# Antibody replacements at the surface of rhodanese-like protein 15

The target was the chloroplastic rhodanese-like domain-containing protein 15 of *Arabidopsis thaliana*.

Target sequence: AVKIPTSVPVRVARELAQAGYRYLDVRTPDEFSIGHPTRAINVPYMYRVGSGMVKNPSFLRQVSSHFRKHDEIIIGCESGQMSFMASTDLLTAGFTAITDIAGGYVAWTENELPVEE

Starting antibody Fv, with heavy (H:) and light (L:) chains each numbered sequentially: VH: EVQLVQSGAEVKKPGESLKISCKGSGYTFTDYFIGWVRQMPGKGLEWMGIILAEYSLIRYSPSFQGQVTISADKSITTAYLQWSSLKASDTAMYYCARREFGEISSFAYWGQGTLVTVSS VL: DIVMTQTPLSSPVTLGQPASISCRSSQSLVNFEGINRLSWLQQRPGQPPRLLIYKASNRLSGVPDRFSGSGAGTDFTLKISRVEAEDVGVYYCMQDARSPPTFGGGTKVEIK

This is the structural model for those sequences.
């Protein structure tokens, strides 16, 4: 059976962030540069190429350069679906404490949580 | 009134299993984290892990990962701490605590403790 | 992991006199919202821990005003303005700015 990431609403994600969980933003670099959660680390799951999207072939390597396998990580994308997929890949690769944000960055900003450019 | 009531003291032998409990009352159990803390005899406090039952969110401190199991039963508002095979070094007092959300955002309510003694 | 260092290890105090307990962290305890994630706990003999101070300086409801917390970043202090007999016990600082949460080694307050 494939491991399924824990998904939480943004109010719970905020409590985790307050308690020291780090935010991994899997959105594209352009999306990240427009605005992202305070102290977030960007490792794109997909890149925009022309009118389409291609998977980042270095995703796992790049995440591993910022995080250890046991690190407590909150993962977010724009609205939730991509972060679920990225979370699943990380769990398969041996990360043990992955938490997905239901509603992603949109939910983060709708709840007026801290952001930066 | 918010209360966390823990199961009674245990005297066990090495290799035996054990499951101790922390029953919450006076609040909506699924809305709060429950954390577990170990205090070895004459020593300080150590975080073991936390659970938020509503989302099955369970996280362990690295030194306790794989050493214990944290779980909950929402229907009886109870969190559990469990060992599959006790060691003498597991002799300690174990506390549960409830983490507040919002302004406090810290562990304001504590259980009375469960003394676990593991000896041959 | 963030190391929390408390001093002194033992603080014998004459009844009615002040006590001051120091806690230093190996890293800043300021979180993403700019909040110092430092708590002070009291453990009386034979009792569970009791939260006194959260977010470095906020007294929990029901905690006497003789307890005060101060500090920021890596250096924090708990003061008891006038020690009473009921204040005997071990005091712990705790951080949850970075997972996993960690405690200081404790400071024993006793009446001399």
């Amino acid at each position: 059976a494939v491991k399924i990431p824990t998904s939480v609403p943004v109010r719970v994600a905020r409590e985790l962030a307050q308690a020291g969980y780090r935010y991994l933003d899997v959105r594209t670099p352009d999306e990240f540069s427009i605005g992202h959660p305070t102290r977030a680390i960007n490792v794109p799951y997909m890149y925009r190429v022309g009118s389409g999207m291609v998977k980042n072939p270095s995703f796992l390597r790049q995440v591993s350069s910022h995080f250890r396998k046991h690190d407590e990580i909150i993962i977010g994308c724009e609205s939730g679906q991509m972060s679920f997929m990225a979370s699943t890949d990380l769990l398969t690769a041996g990360f043990t404490a992955i938490t997905d944000i239901a509603g992603g960055y949109v939910a983060w900003t709708e709840n007026e949580l801290p952001v930066e450019e | 009134e918010v209360q966390l009531v823990q199961s009674g003291a245990e005297v066990k032998k090495p290799g035996e299993s054990l499951k101790i409990s922390c029953k919450g009352s006076g609040y909506t159990f699924t809305d709060y984290f429950i954390g577990w803390v170990r205090q070895m005899p004459g020593k300080g406090l150590e975080w073991m892990g936390i659970i938020l039952a509503e989302y099955s969110l369970i996280r362990y401190s690295p030194s306790f990962q794989g050493q214990v199991t944290i779980s909950a039963d929402k229907s009886i508002t109870t969190a559990y701490l469990q060992w599959s095979s006790l060691k003498a070094s597991d002799t300690a007092m174990y506390y549960c605590a409830r983490r507040e959300f919002g302004e406090i955002s810290s562990f304001a309510y504590w259980g009375q403790g469960t003394l676990v003694t593991v000896s041959s | 992991d963030i190391v929390m260092t408390q001093t002194p290890l033992s603080s014998p105090v004459t009844l009615g006199q002040p006590a001051s307990i120091s806690c230093r962290s190996s890293q800043s305890l300021v979180n993403f919202e700019g909040i110092n994630r430092l708590s002070w706990l009291q453990q009386r003999p034979g009792q569970p821990p009791r939260l006194l101070i959260y977010k470095a300086s906020n007294r929990l409801s029901g905690v006497p005003d003789r307890f005060s917390g101060s500090g920021a970043g890596t250096d924090f202090t708990l003061k008891i303005s006038r020690v009473e007999a009921e204040d005997v016990g071990v005091y712990y600082c705790m951080q949850d700015a970075r997972s996993p949460p960690t405690f200081g080694g404790g400071t024993k307050v006793e009446i001399k």

Binding was never measured; all structures and outcomes here are computed predictions.

## The heavy chain around target E15

The first variant combined H:L52F + H:R59F + H:R99T. H:L52 had rested on target V12 (target residues carry no prefix). H:R59 had touched E72 and A97 and hydrogen-bonded to T99 and the I98 backbone, while H:R99 held E15 by a salt bridge and a backbone hydrogen bond. The predicted effect on binding was unfavorable, so the starting design stayed.

H:F52 still met V12, and H:F59 reached L16 and Y21 but made no hydrogen bonds. H:T99 lost E15, as did H:F101 and H:G102. The new packing probably could not repay the lost polar contacts, though no single replacement can be blamed.

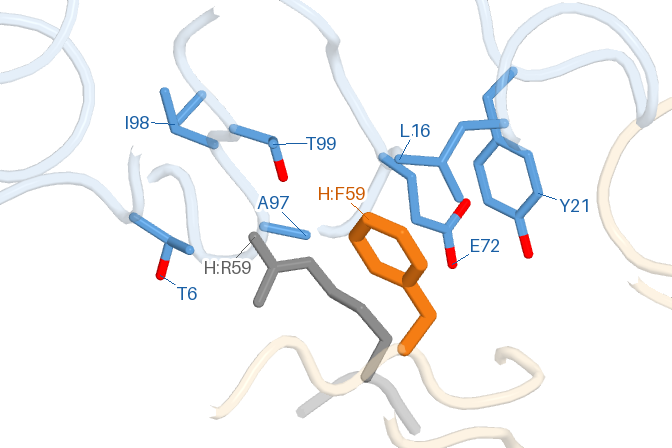
H:R59F, with the old side chain gray, the new one orange, and target residues including Y21, E72, I98 and T99 blue. Dashes in these pictures mark polar contacts in a single prediction; only those that persist from model to model count as bonds in the text.

Next came H:T30A + H:R99K + L:R37K. H:T30 had no lasting contact, H:R99 held E15, and L:R37 hydrogen-bonded to the Q18 backbone. Relative to the start, the model seemed to favor complex formation, and all three replacements were carried forward.

H:A30 remained out of contact, H:K99 only grazed E15 and A19, and L:K37 grazed Q18. Both lysines preserved a positive charge, but contacts were lost overall and do not explain the gain.

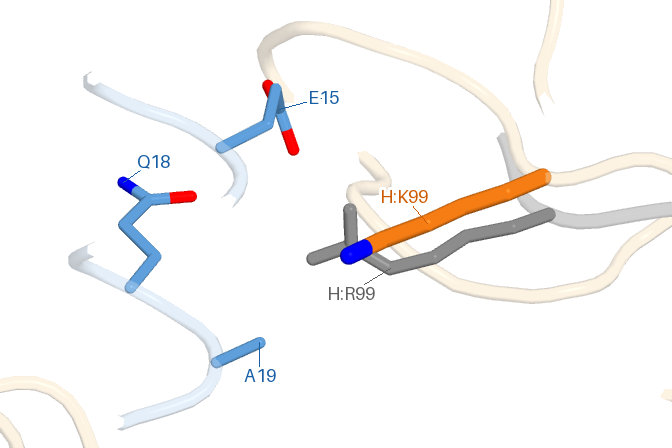
H:R99K beside target E15, Q18 and A19.

## CDR-L1 around target Q18

L:N31Q lengthened an asparagine that hydrogen-bonded to the Q18 backbone. This variant was predicted, with some doubt, to bind more weakly than the best design so far, and was dropped. The glutamine leaned on Q18 without the hydrogen bond, perhaps because its extra methylene put the amide out of register.

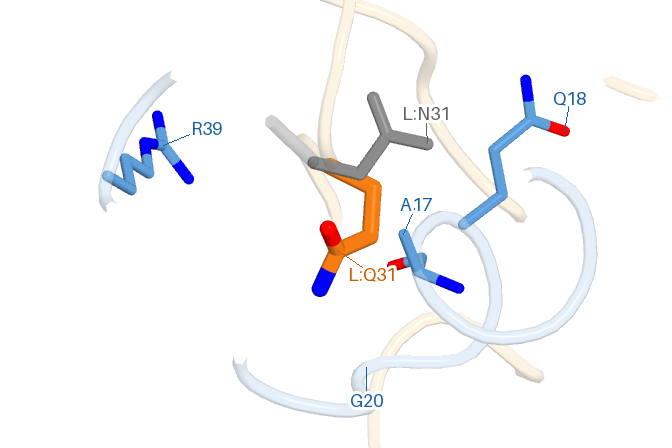
L:N31Q among target A17, Q18, G20 and R39.

L:N31D gave the same Q18-bonded position a negative charge at nearly unchanged size. The computed effect was unfavorable, and asparagine stayed. Aspartate touched Q18 but lost the backbone bond, although L:K37 gained one. Unlike asparagine, a charged aspartate side chain cannot donate to a backbone carbonyl, which may explain the result.

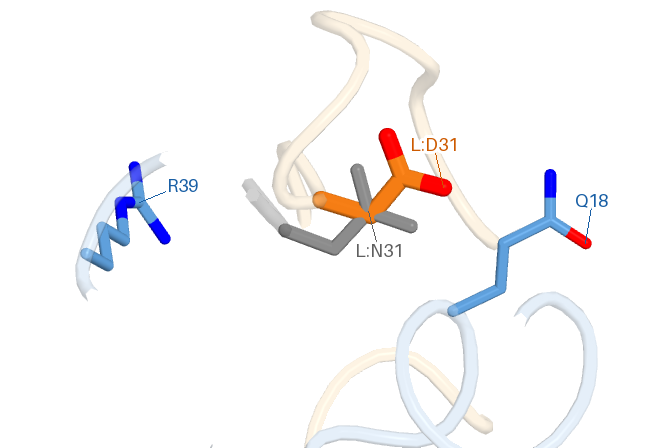
L:N31D with target Q18 and R39.

L:F32I replaced a ring lying against A17, Q18, W108 and P114. The variant was expected to bind more tightly than the best design so far, and was kept. Isoleucine settled against A17 and T38, while neighboring L:E33 gained packing on Q18. The smaller, branched side chain probably fitted better between the target's helix and the adjoining loop.

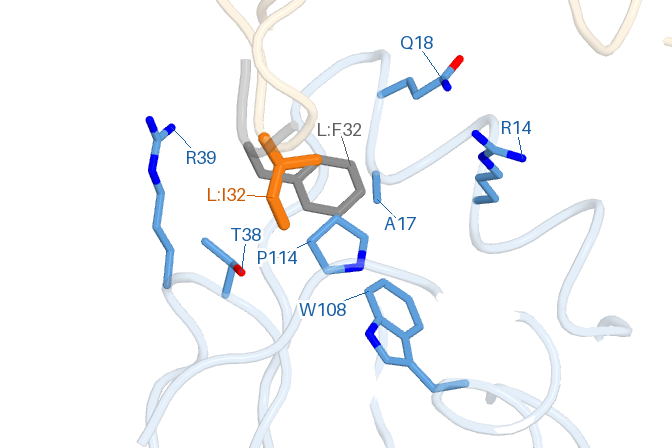
L:F32I amid target A17, Q18, T38, W108 and P114.

## CDR-H3 and CDR-L1 along the target helix

H:G102D + H:S106T changed a glycine whose backbone hydrogen-bonded to E15 and a serine with no persistent contact. The pair came out as more tightly binding in the model, and both were carried forward.

H:D102 kept the backbone bond and formed a salt bridge with R11, while H:T106 stayed off the target. The bridge plausibly outweighed repulsion from nearby E15, although the aspartate was never tested alone. In this model H:K99 also paired with E15, and L:I32 reached P114.

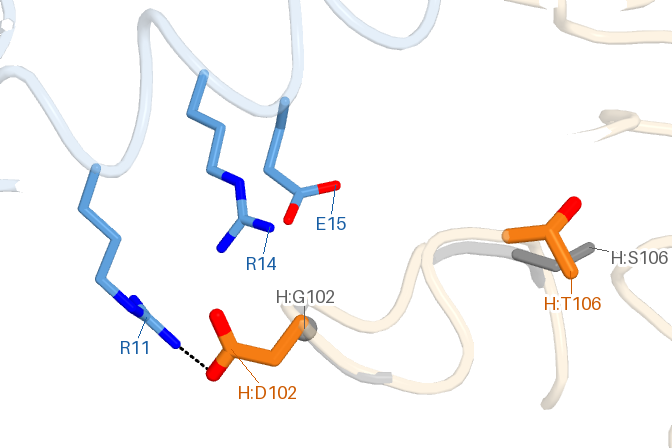
H:G102D + H:S106T with target R11, R14 and E15.

H:F33H + L:I32M + L:E33Q involved both chains. H:F33 had rested on L16, and L:I32 on A17, T38 and P114. L:E33 had formed a salt bridge with R14, hydrogen-bonded to Q18 and lain against Q18 and P114. The prediction was strongly unfavorable, and the variant was discarded.

The antibody could not be placed reliably, leaving no new contacts to interpret. Neutralizing the partner of R14 is one plausible cause, and putting a polar ring beside L16 is another.

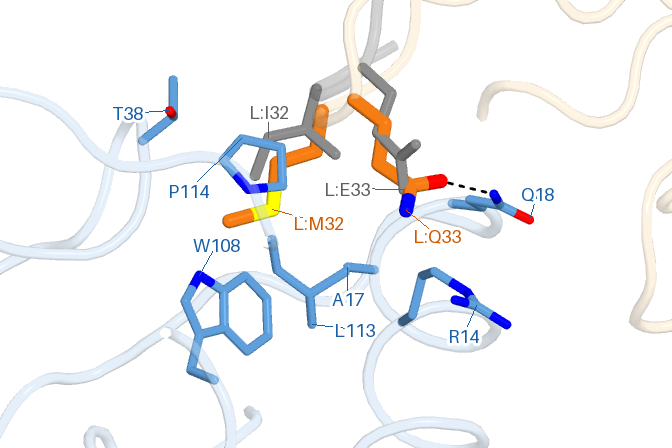
L:I32M + L:E33Q with target R14, A17, Q18, T38 and P114.

H:F101H + L:E33K altered the ring spanning R11, V12 and E15, together with the glutamate paired with R14. Relative to the best design so far, it seemed to disfavor the modelled complex heavily, and was rejected. Again no trustworthy arrangement emerged. Lysine would be expected to repel R14, but histidine may also have weakened hydrophobic packing along the helix.

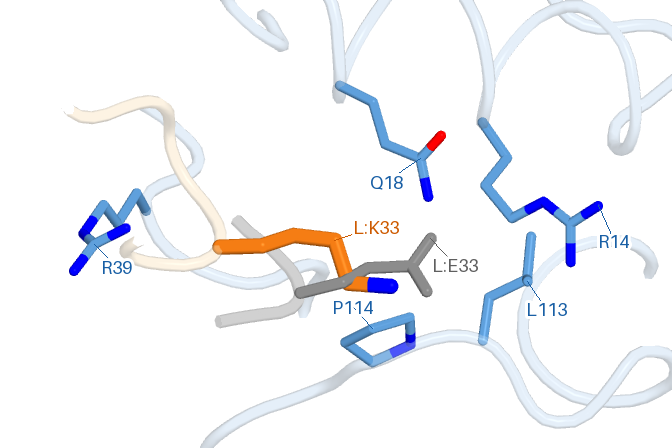
L:E33K with target R14, Q18 and P114.

In L:I32L + L:K37S, the old isoleucine had touched A17, T38 and P114, and the lysine had only brushed Q18. Weaker binding was expected, so neither replacement was kept.

Leucine met T38, R39, W108 and P114 but left A17, and serine still only brushed Q18. L:N31 lost its hold on Q18, and H:K99 its bridge to E15. Either replacement may have loosened the antibody's seating on the helix.

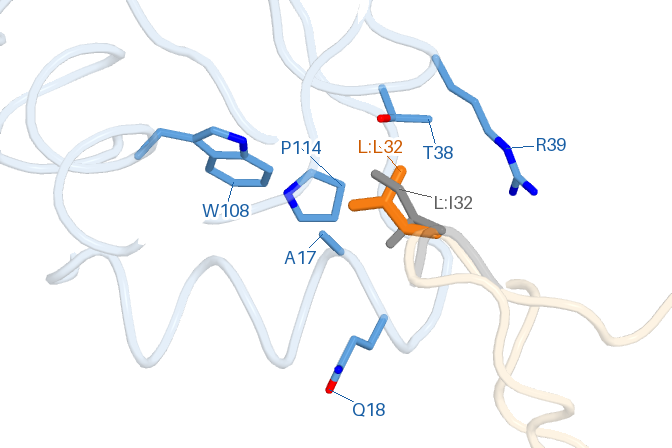
L:I32L among target A17, T38, R39, W108 and P114.

L:N31D then returned in the updated background, where asparagine both packed against Q18 and bonded to its backbone. The predicted effect was again unfavorable, and it was dropped.

Aspartate did hydrogen-bond to Q18 this time, but the backbone bond passed to L:K37. H:D102 switched from R11 to R14, and H:S105 lost its bond to Q18. Every replacement of L:N31 had removed that position's backbone bond, suggesting that this particular geometry mattered.

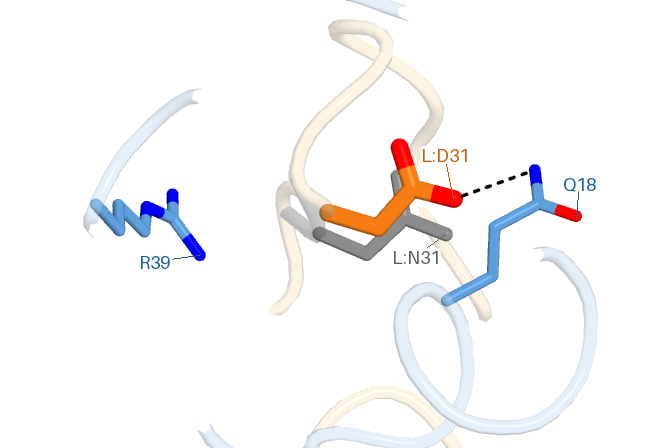
L:N31D in the updated background, with target Q18 and R39.

## CDR-L3 and the surrounding contacts

H:F33I + L:R98W replaced the ring on L16 and an arginine close to the like-charged R39. The pair seemed to leave modelled complex formation about unchanged, and the best design so far stood.

H:I33 made no stable contact, and L:W98 merely skimmed A19, G20 and R39. The bridge from H:D102 to R11 and the contact of L:I32 with P114 disappeared, while the L:V30 backbone bonded to R39. Relief of repulsion may have offset the losses, or neither position mattered much.

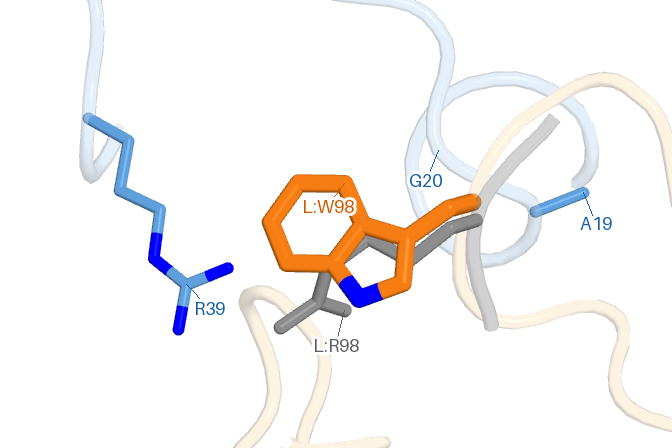
L:R98W beside target A19, G20 and R39.

H:F33L + H:L57N + L:S99W followed. Both heavy-chain residues had touched L16, and H:L57 also T6. L:S99 had lain against Y21, hydrogen-bonded to E72 and shared a backbone bond with A19. The variant was expected to bind far more weakly, and was set aside.

No dependable complex was obtained. Asparagine may have been too polar for the L16 patch, or tryptophan too bulky for the serine's place, but the effects cannot be separated.

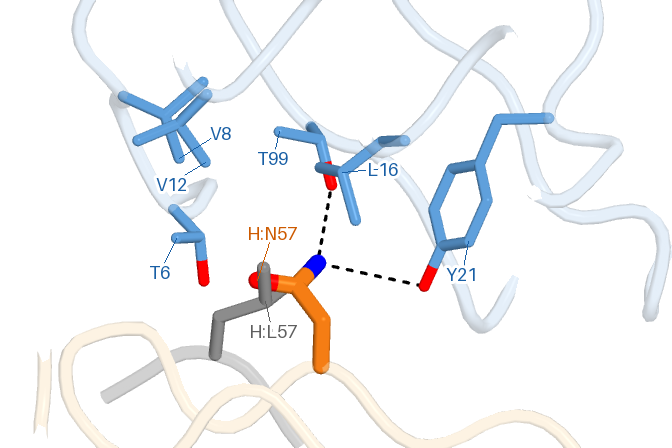
H:L57N with target T6, V8, V12 and L16.

L:E33N + L:K37R changed the glutamate engaging R14, Q18 and P114, and restored arginine where lysine grazed Q18. The computed effect was unfavorable, and the pair was not retained.

L:N33 kept only P114. L:R37 packed against Q18, but H:S105 lost its bond there and L:S99 its bond to A19. A shorter, neutral side chain that could not bridge to R14 was the likeliest cost, though the arginine may have contributed.

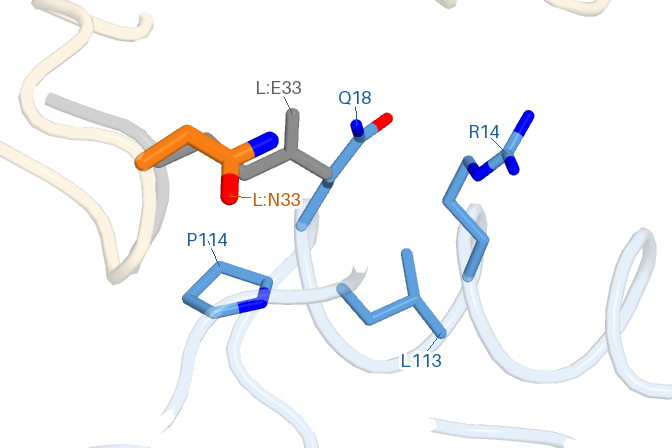
L:E33N with target R14, Q18, L113 and P114.

H:F101R + L:E33G + L:S99D replaced the ring over R11, V12 and E15, the partner of R14, and the serine bonded to E72. Relative to the best design so far, the prediction strongly disfavored complex formation, and the variant was dropped.

Without a reliable structure, the reasons remain conjecture. Arginine would bring positive charge near R11, glycine would abandon R14, and aspartate would face the acidic E72.

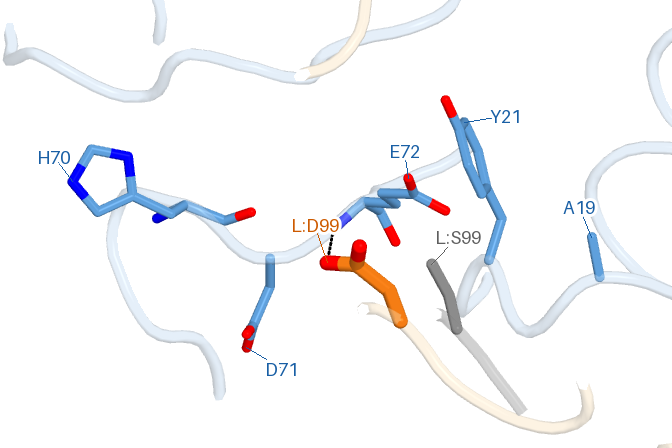
L:S99D with target A19, Y21, D71 and E72.

## The interface as a whole

The best design overall carried H:T30A + H:R99K + H:G102D + H:S106T + L:F32I + L:R37K. It was predicted to be far better than the start, with a confidently modelled interface.

Final sequence: VH: EVQLVQSGAEVKKPGESLKISCKGSGYTFADYFIGWVRQMPGKGLEWMGIILAEYSLIRYSPSFQGQVTISADKSITTAYLQWSSLKASDTAMYYCARKEFDEISTFAYWGQGTLVTVSS VL: DIVMTQTPLSSPVTLGQPASISCRSSQSLVNIEGINKLSWLQQRPGQPPRLLIYKASNRLSGVPDRFSGSGAGTDFTLKISRVEAEDVGVYYCMQDARSPPTFGGGTKVEIK

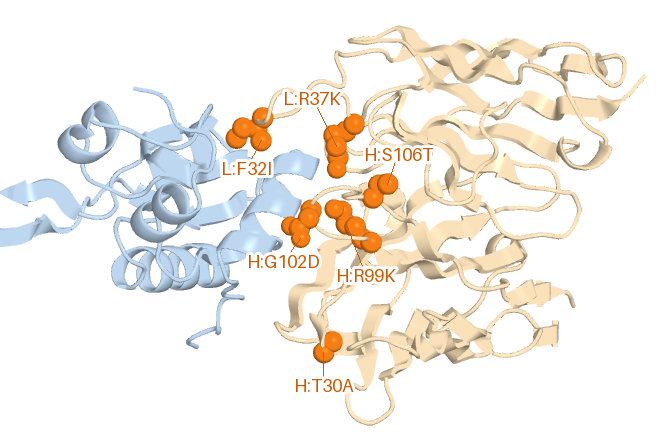
The final complex, with the target pale blue, the antibody pale orange, and side chains differing from the start as orange spheres.

The predictions favor a binder that complements the charges on the target helix from R11 to A19. That means glutamate at L:33 for R14, a positive residue such as lysine at H:99 for E15, and probably aspartate at H:102 for R11. They also favor hydrophobic cover for V12 and L16, supplied here by residues including H:F101, H:L52 and H:L57. The flanking loops appear to suit a hydrogen-bond donor at H:59 for I98 and T99, and a small, neutral polar residue at L:99 beside E72. These preferences all rest on combined replacements.

The cleanest evidence lies in CDR-L1, where the predictions prefer asparagine at L:31 for the Q18 backbone, and isoleucine over phenylalanine at L:32 against A17 and T38. They argue against lengthening or charging that asparagine and, less directly, against removing the acid facing R14, making the hydrophobic contacts polar, or placing bulk or negative charge beside E72.